Designing a minibinder against RsfS

The target is the ribosomal silencing factor RsfS from Alphaproteobacteria.

Target sequence: MLSLIKSTLEDDKAEDLVTIDLTDKTSLADHMVIATGSSSRRVAAMAEHIVEAIKDAGQGRASAEGTEQGDWVLVDTGDVIVHLFRPEVRAFYNIEEMWGVENPALKQQAARLY

Starting binder sequence: PSAKELQEAVNRVAEENVPPGSPFAAMIKRRAKEVVESSLSESEKARRVMDLLGDLIPYIELQ

Structure prediction before any mutation:
């Protein structure tokens, strides 16, 4: 399941893909995947492509939240939770921090200051 | 407490501890609803929703 989700996002040209192992941290999921799409339309399309890929592979069911706005879209596959953001929205919410992982956009910004 | 009462608690905790109206809050609420609407026994529904509420505890403690 995880590799299918990652390859789907890579085929859709997702940016700054981060995978977080959630085993031993929560029972919500085994992994969290966070990626960036260049526009709200792209973010929503990426989410729908994941849902379709999971269904077509027969790997269970998936559901998407937030596709109408496309600023922050979540795909729940059960074992993997996928967060898809526009770039500025990802930096604003910085959800990677909740799991002890730095946001790539924030790291790049800090590195440029040195 | 009933599965329904636990669902209401899950919904409150999700909205209080993540951005209101966020996709994460929506996912949590949908998972609870799916358990409550399932064909599971009432005791099993309550247990699963209680487990979901427990998964939110780290978010409560970060507030």
């Amino acid at each position: 399941m995880l590799s299918l989700i990652k390859s789907t996002l890579e085929d859709d040209k997702a940016e700054d893909l981060v995978t977080i192992d959630l085993t031993d941290k929560t029972s919500l999921a085994d992994h969290m995947v966070i990626a960036t799409g260049s526009s709200s339309r792209r973010v929503a399309a990426m989410a729908e492509h994941i849902v379709e890929a999971i269904k077509d592979a027969g790997q269970g069911r998936a559901s998407a939240e937030g596709t109408e706005q496309g600023d922050w879209v979540l795909v729940d596959t059960g074992d993997v939770i996928v967060h898809l953001f526009r770039p500025e929205v990802r930096a604003f919410y910085n959800i990677e921090e909740m799991w002890g992982v730095e946001n790539p956009a924030l790291k790049q910004q800090a590195a440029r200051l040195y | 407490p009933s599965a329904k009462e636990l669902q209401e608690a899950v919904n409150r905790v999700a909205e209080e501890n993540v951005p209101p109206g966020s996709p994460f809050a929506a996912m949590i609420k949908r998972r609870a609803k799916e358990v409550v609407e399932s064909s599971l026994s009432e005791s099993e529904k309550a247990r699963r929703v209680m487990d979901l509420l427990g998964d939110l505890i780290p978010y409560i403690e970060l507030q």

All structures and changes in binding described here are computed, and none is measured.

Problem: What happens when the binder's second helix takes two swaps, methionine 27 to tyrosine and arginine 30 to valine?

Solution: Predicted binding is reduced, so the starting sequence remains the working design. Met27 rests against the target's Leu74, Asp76 and Ile81, while Arg30 forms a hydrogen bond to target Ser63 and a salt bridge to target Glu65. Valine can make neither bond, and tyrosine may fit poorly, but the variant cannot be placed reliably and neither swap can be singled out.

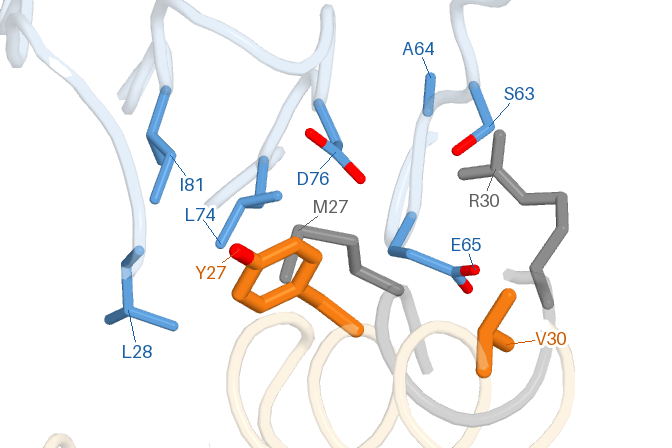
Methionine 27 to tyrosine and arginine 30 to valine, with old side chains gray, new ones orange, and target residues including Ser63, Glu65 and Leu74 blue. Only one of the repeated predictions is pictured each time, with dashes for its possible hydrogen bonds; the discussion ignores those that don't recur across predictions.

Problem: How does the same helix respond to proline 23 to glutamine with arginine 30 to leucine?

Solution: This variant underperforms in silico and is dropped. It gives up Pro23, which lies against the target's Glu65, Trp72 and Leu74, and has no dependable modelled position. Losing Arg30 is a plausible cause shared with the previous variant, though both carry a second swap.

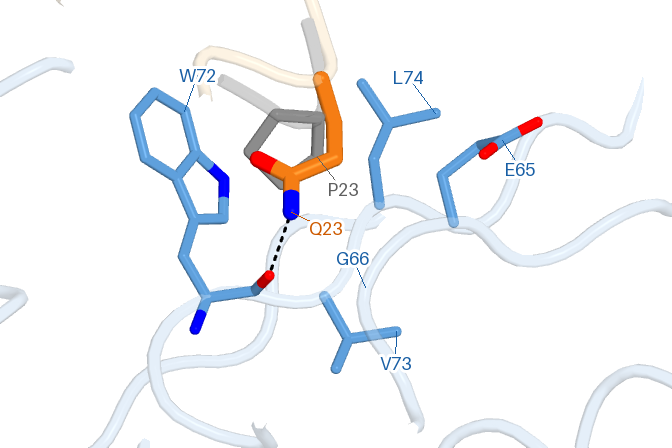
Proline 23 to glutamine beside target Glu65, Trp72 and Leu74.

Problem: What does tyrosine 59 to phenylalanine do in the binder's third helix?

Solution: Predicted binding is essentially unchanged, and the working design stays. Without its hydroxyl, the ring still touches target Met98 and also reaches target Trp99, to no evident benefit.

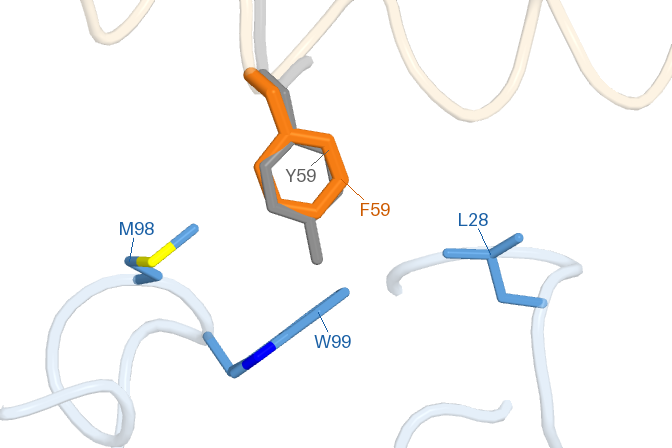
Tyrosine 59 to phenylalanine near target Met98 and Trp99.

Problem: What if tyrosine 59 to phenylalanine comes with a neighboring swap, proline 58 to arginine?

Solution: The predicted effect is positive, and both swaps enter the working design. Where Pro58 had no stable contact, Arg58 lies against the target's Met98 and Trp99. The binder shifts, bringing Phe59 against target Trp72, Ile95 and Met98. Binder Met27 and Arg31 gain packing with target Leu28, and binder Asp51 bonds to target Ser27, while the binder's Pro19, Ser22 and Pro23 lose some packing. Since phenylalanine alone was neutral, the swap at 58 appears to matter, by itself or in partnership.

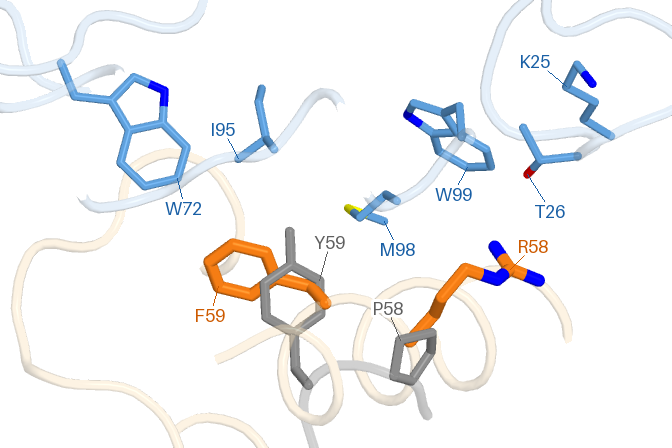
Proline 58 to arginine and tyrosine 59 to phenylalanine near target Trp72, Ile95, Met98 and Trp99, with the old binder overlaid on the new pose.

Problem: How does phenylalanine 59 to isoleucine affect this new binder?

Solution: The variant is predicted to bind worse, so Phe59 stays. Isoleucine keeps target Met98 but trades the target's Trp72 and Ile95 for Leu28 and Trp99. Binder Phe24 gains target Leu74, yet binder Arg58 and Leu62 lose their packing with target Met98 and Glu97, respectively. An aromatic ring probably spans this hydrophobic patch better than a shorter, branched chain.

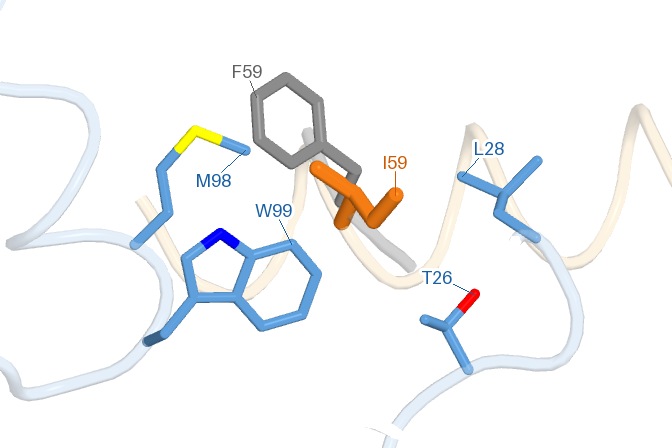
Phenylalanine 59 to isoleucine near target Leu28, Met98 and Trp99, with the old binder overlaid on the new pose.

Problem: What follows from aspartate 55 to asparagine and leucine 62 to serine, both in the binder's third helix?

Solution: The pair is computed to be favorable and is carried forward. Asn55 retains the aspartate's hydrogen bond to target Thr26 and adds contact with target Leu28. Leu62 touched the target's Ile95, Glu97 and Met98, of which Ser62 keeps only Met98. Elsewhere, binder Phe24 gains target Leu74 and binder Arg31 loses packing with target Leu28. A neutral amide may suit a leucine neighbor better than a charge does, but either swap could be responsible.

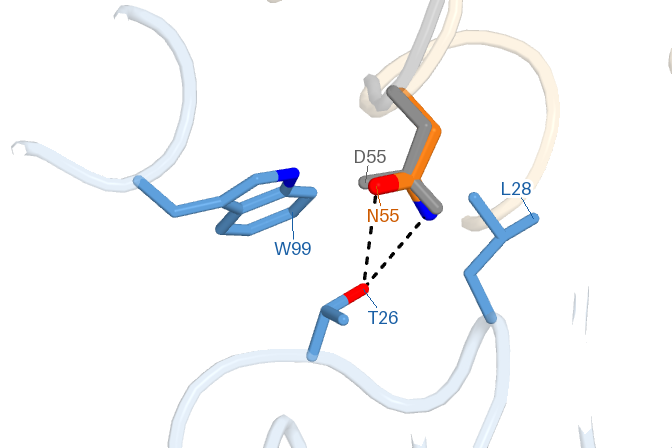
Aspartate 55 to asparagine beside target Thr26 and Leu28.

Problem: What is the effect of arginine 31 to proline in the binder's second helix?

Solution: Predicted binding is sharply reduced, and the swap is discarded. Arg31 forms a salt bridge with target Asp76 and hydrogen bonds to the target backbone at Leu28 and Gly78. Proline can do neither and tends to break helices. Either could explain why no reliable complex emerges.

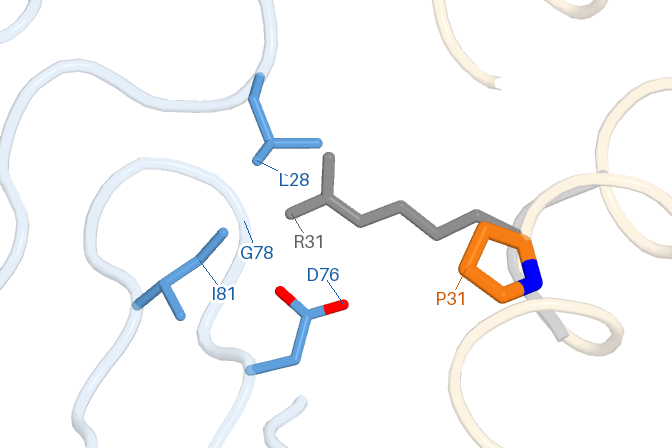
Arginine 31 to proline, superimposed on the earlier pose near target Leu28, Asp76 and Gly78.

Problem: In the loop before that helix, what does serine 22 to isoleucine do?

Solution: It outperforms the working design in silico and is adopted. Ser22 only grazes target Trp72, whereas Ile22 settles against both that ring and target Tyr93. A larger nonpolar side chain probably covers these aromatic surfaces better. Binder Phe24 also gains target Met98, and binder Asp51 adds hydrogen bonds to the target's Thr26 and Ser27 backbone.

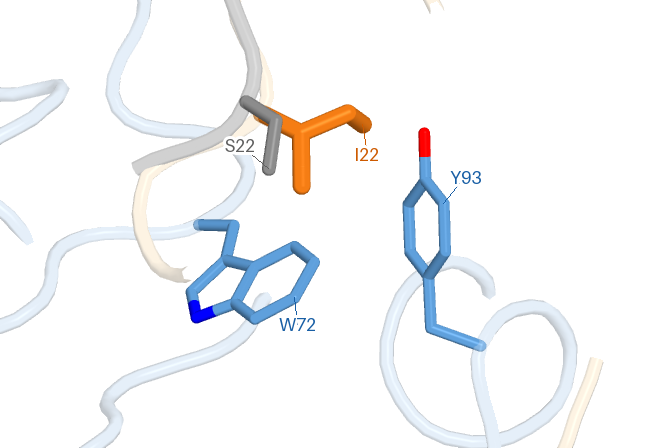
Serine 22 to isoleucine beside target Trp72 and Tyr93.

Problem: How does the binder fare with proline 23 to valine and arginine 31 to asparagine in its second helix?

Solution: The predicted effect is strongly negative, and neither swap is kept. Pro23 had rested against target Glu65 and Trp72, but the variant's placement is too uncertain to assign new contacts. Asparagine is short and uncharged, so loss of the arginine's bonding network is a likely cause, though valine may contribute.

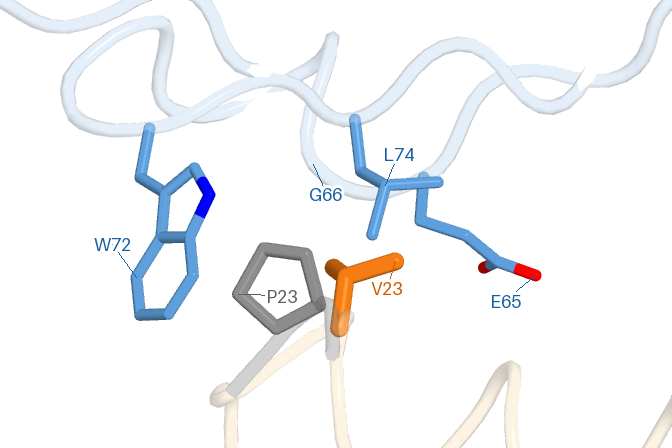
Proline 23 to valine, superimposed on the earlier pose near target Glu65, Trp72 and Leu74.

Problem: What happens on returning the binder's phenylalanine 59 to tyrosine?

Solution: The computed effect is neutral, and Phe59 remains. Both rings contact the target's Trp72, Ile95 and Met98, so the hydroxyl seems to matter little. This also supports the swap at 58 as the source of the earlier paired gain.

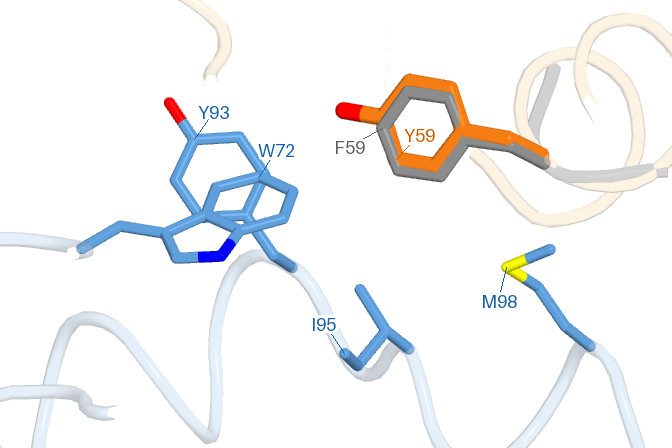
Phenylalanine 59 to tyrosine among target Trp72, Tyr93, Ile95 and Met98.

Problem: Next door in the binder, what does arginine 58 to lysine change?

Solution: The variant is predicted to bind about as well, and Arg58 stays. Both residues lie against target Met98 and Trp99 and hydrogen bond to that methionine's backbone, suggesting that either long, positive side chain serves. Binder Asp51 loses its recently added bonds at no apparent cost.

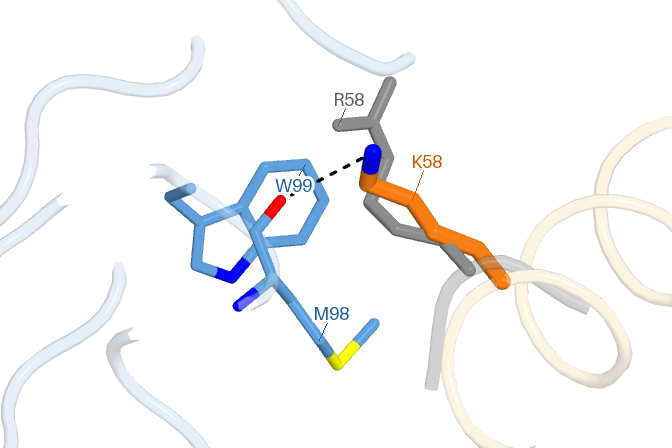
Arginine 58 to lysine beside target Met98 and Trp99.

Problem: What comes of alanine 26 to glutamate in the binder's second helix?

Solution: Predicted binding holds steady, and the swap is not adopted. Either residue touches target Glu65, and binder Asp51 loses its bond to target Thr26. Neighboring negative charges might be expected to repel, but the flexible glutamate may point its charge away.

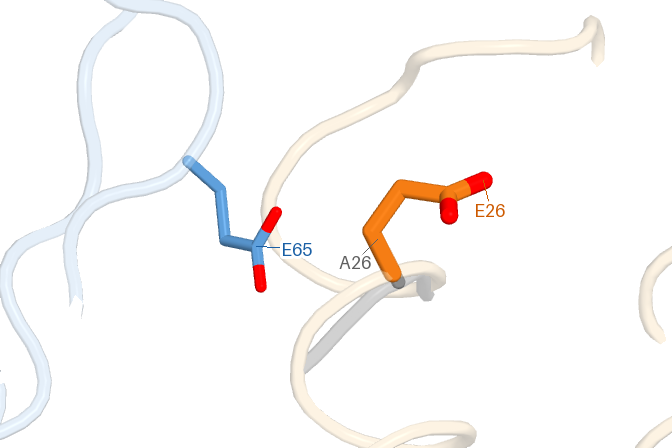
Alanine 26 to glutamate beside target Glu65.

Problem: One turn along that helix, what does arginine 30 to proline do?

Solution: It is computed to be highly unfavorable, so Arg30 stays. The arginine forms salt bridges with target Glu65 and Asp76, while proline makes no lasting contact. This single swap shows that the position matters, although lost charge pairing cannot be separated from possible distortion of the helix.

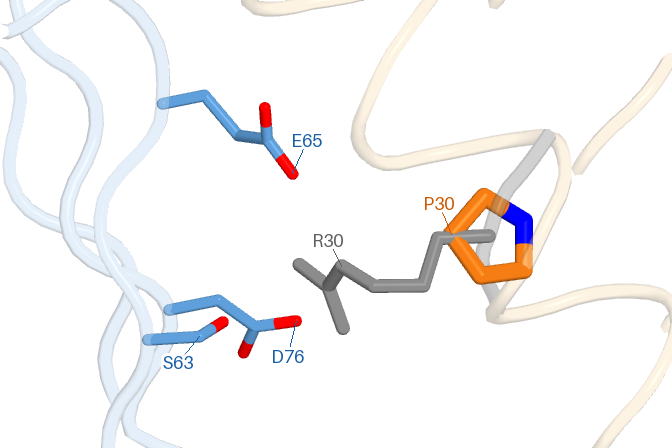
Arginine 30 to proline near target Ser63, Glu65 and Asp76.

Problem: How does aspartate 51 to threonine play out in the binder's third helix?

Solution: Predicted binding is improved, and Thr51 joins the working design. Asp51 hydrogen bonds to target Thr26 and Ser27 and to the target backbone at Ser27 and Leu28. Threonine keeps only a bond to target Ser27, so the contacts do not explain the gain. Possibly a neutral side chain is less costly to remove from water.

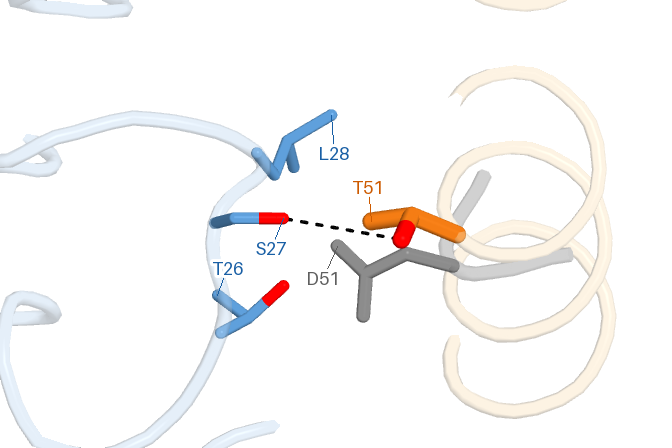
Aspartate 51 to threonine beside target Thr26, Ser27 and Leu28.

Problem: What results from arginine 31 to lysine in the binder's second helix with serine 62 to aspartate in its third?

Solution: The variant is predicted to bind far worse and is set aside. No trustworthy bound arrangement is found. Lysine keeps the charge but lacks arginine's branched tip, which can bond in several directions. Ser62 now touches target Glu97 and Met98, so aspartate there could meet a like charge. Either swap, or both, may be responsible.

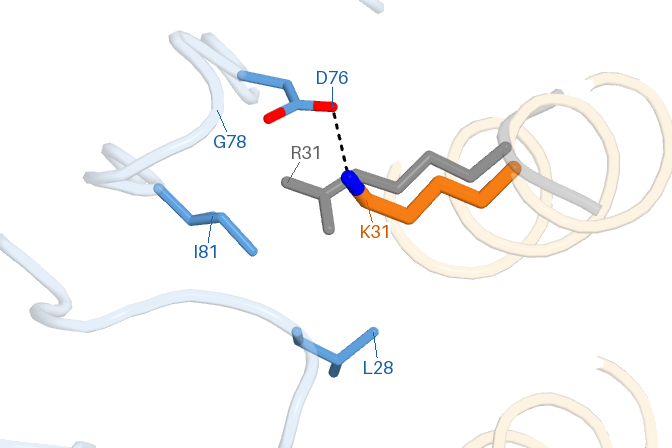
Arginine 31 to lysine, superimposed on the earlier pose near target Leu28, Asp76 and Gly78.

Problem: What do threonine 51 to isoleucine and leucine 52 to phenylalanine do in the binder's third helix?

Solution: The pair performs about the same in silico and is not retained. Ile51 replaces the hydrogen bond to target Ser27 with simple packing, and Phe52 leans on target Leu28, which binder Leu52 only brushed. The bond may be dispensable, or the swaps may offset each other.

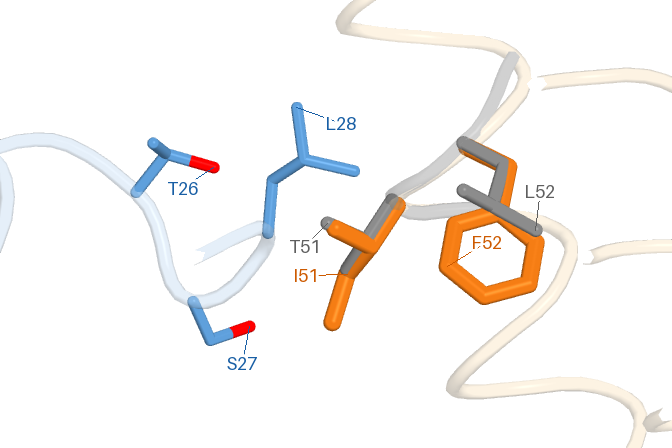
Threonine 51 to isoleucine and leucine 52 to phenylalanine near target Thr26, Ser27 and Leu28.

The best design overall carries Ile22, Thr51, Asn55, Arg58, Phe59 and Ser62. It is predicted to bind far better than the start, with a confidently modelled interface.

Final binder sequence: PSAKELQEAVNRVAEENVPPGIPFAAMIKRRAKEVVESSLSESEKARRVMTLLGNLIRFIESQ

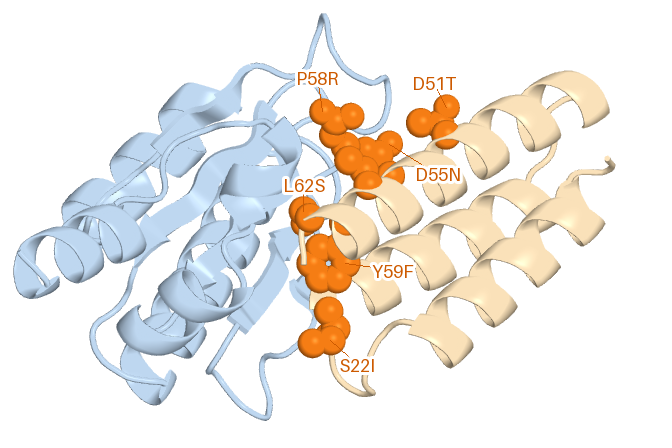
The final complex, with the target pale blue, the binder pale orange, and side chains that differ from the start as orange spheres.

Against this target, the predictions favor arginines at binder positions 30 and 31, which meet the target's acidic Glu65 and Asp76, with Arg31 also bonding to the target backbone. Beside them, binder Pro23, Phe24 and Met27 cover the target surface around Trp72, Leu74 and Ile81, although no variant isolates their contributions.

The predictions also favor a nonpolar residue such as isoleucine at binder position 22 against target Trp72 and Tyr93, arginine or lysine at 58 along target Met98 and Trp99, and an aromatic ring at 59 against target Trp72, Ile95 and Met98. Facing the target's loop from Thr26 to Leu28, neutral residues appear preferable to aspartate at binder position 51 and possibly at 55, where asparagine is tested only together with serine at 62.

The predictions argue against proline at binder positions 30 and 31 and isoleucine at 59. Every variant that replaces Arg30 or Arg31 underperforms in silico, even the pair that preserves the positive charge with lysine.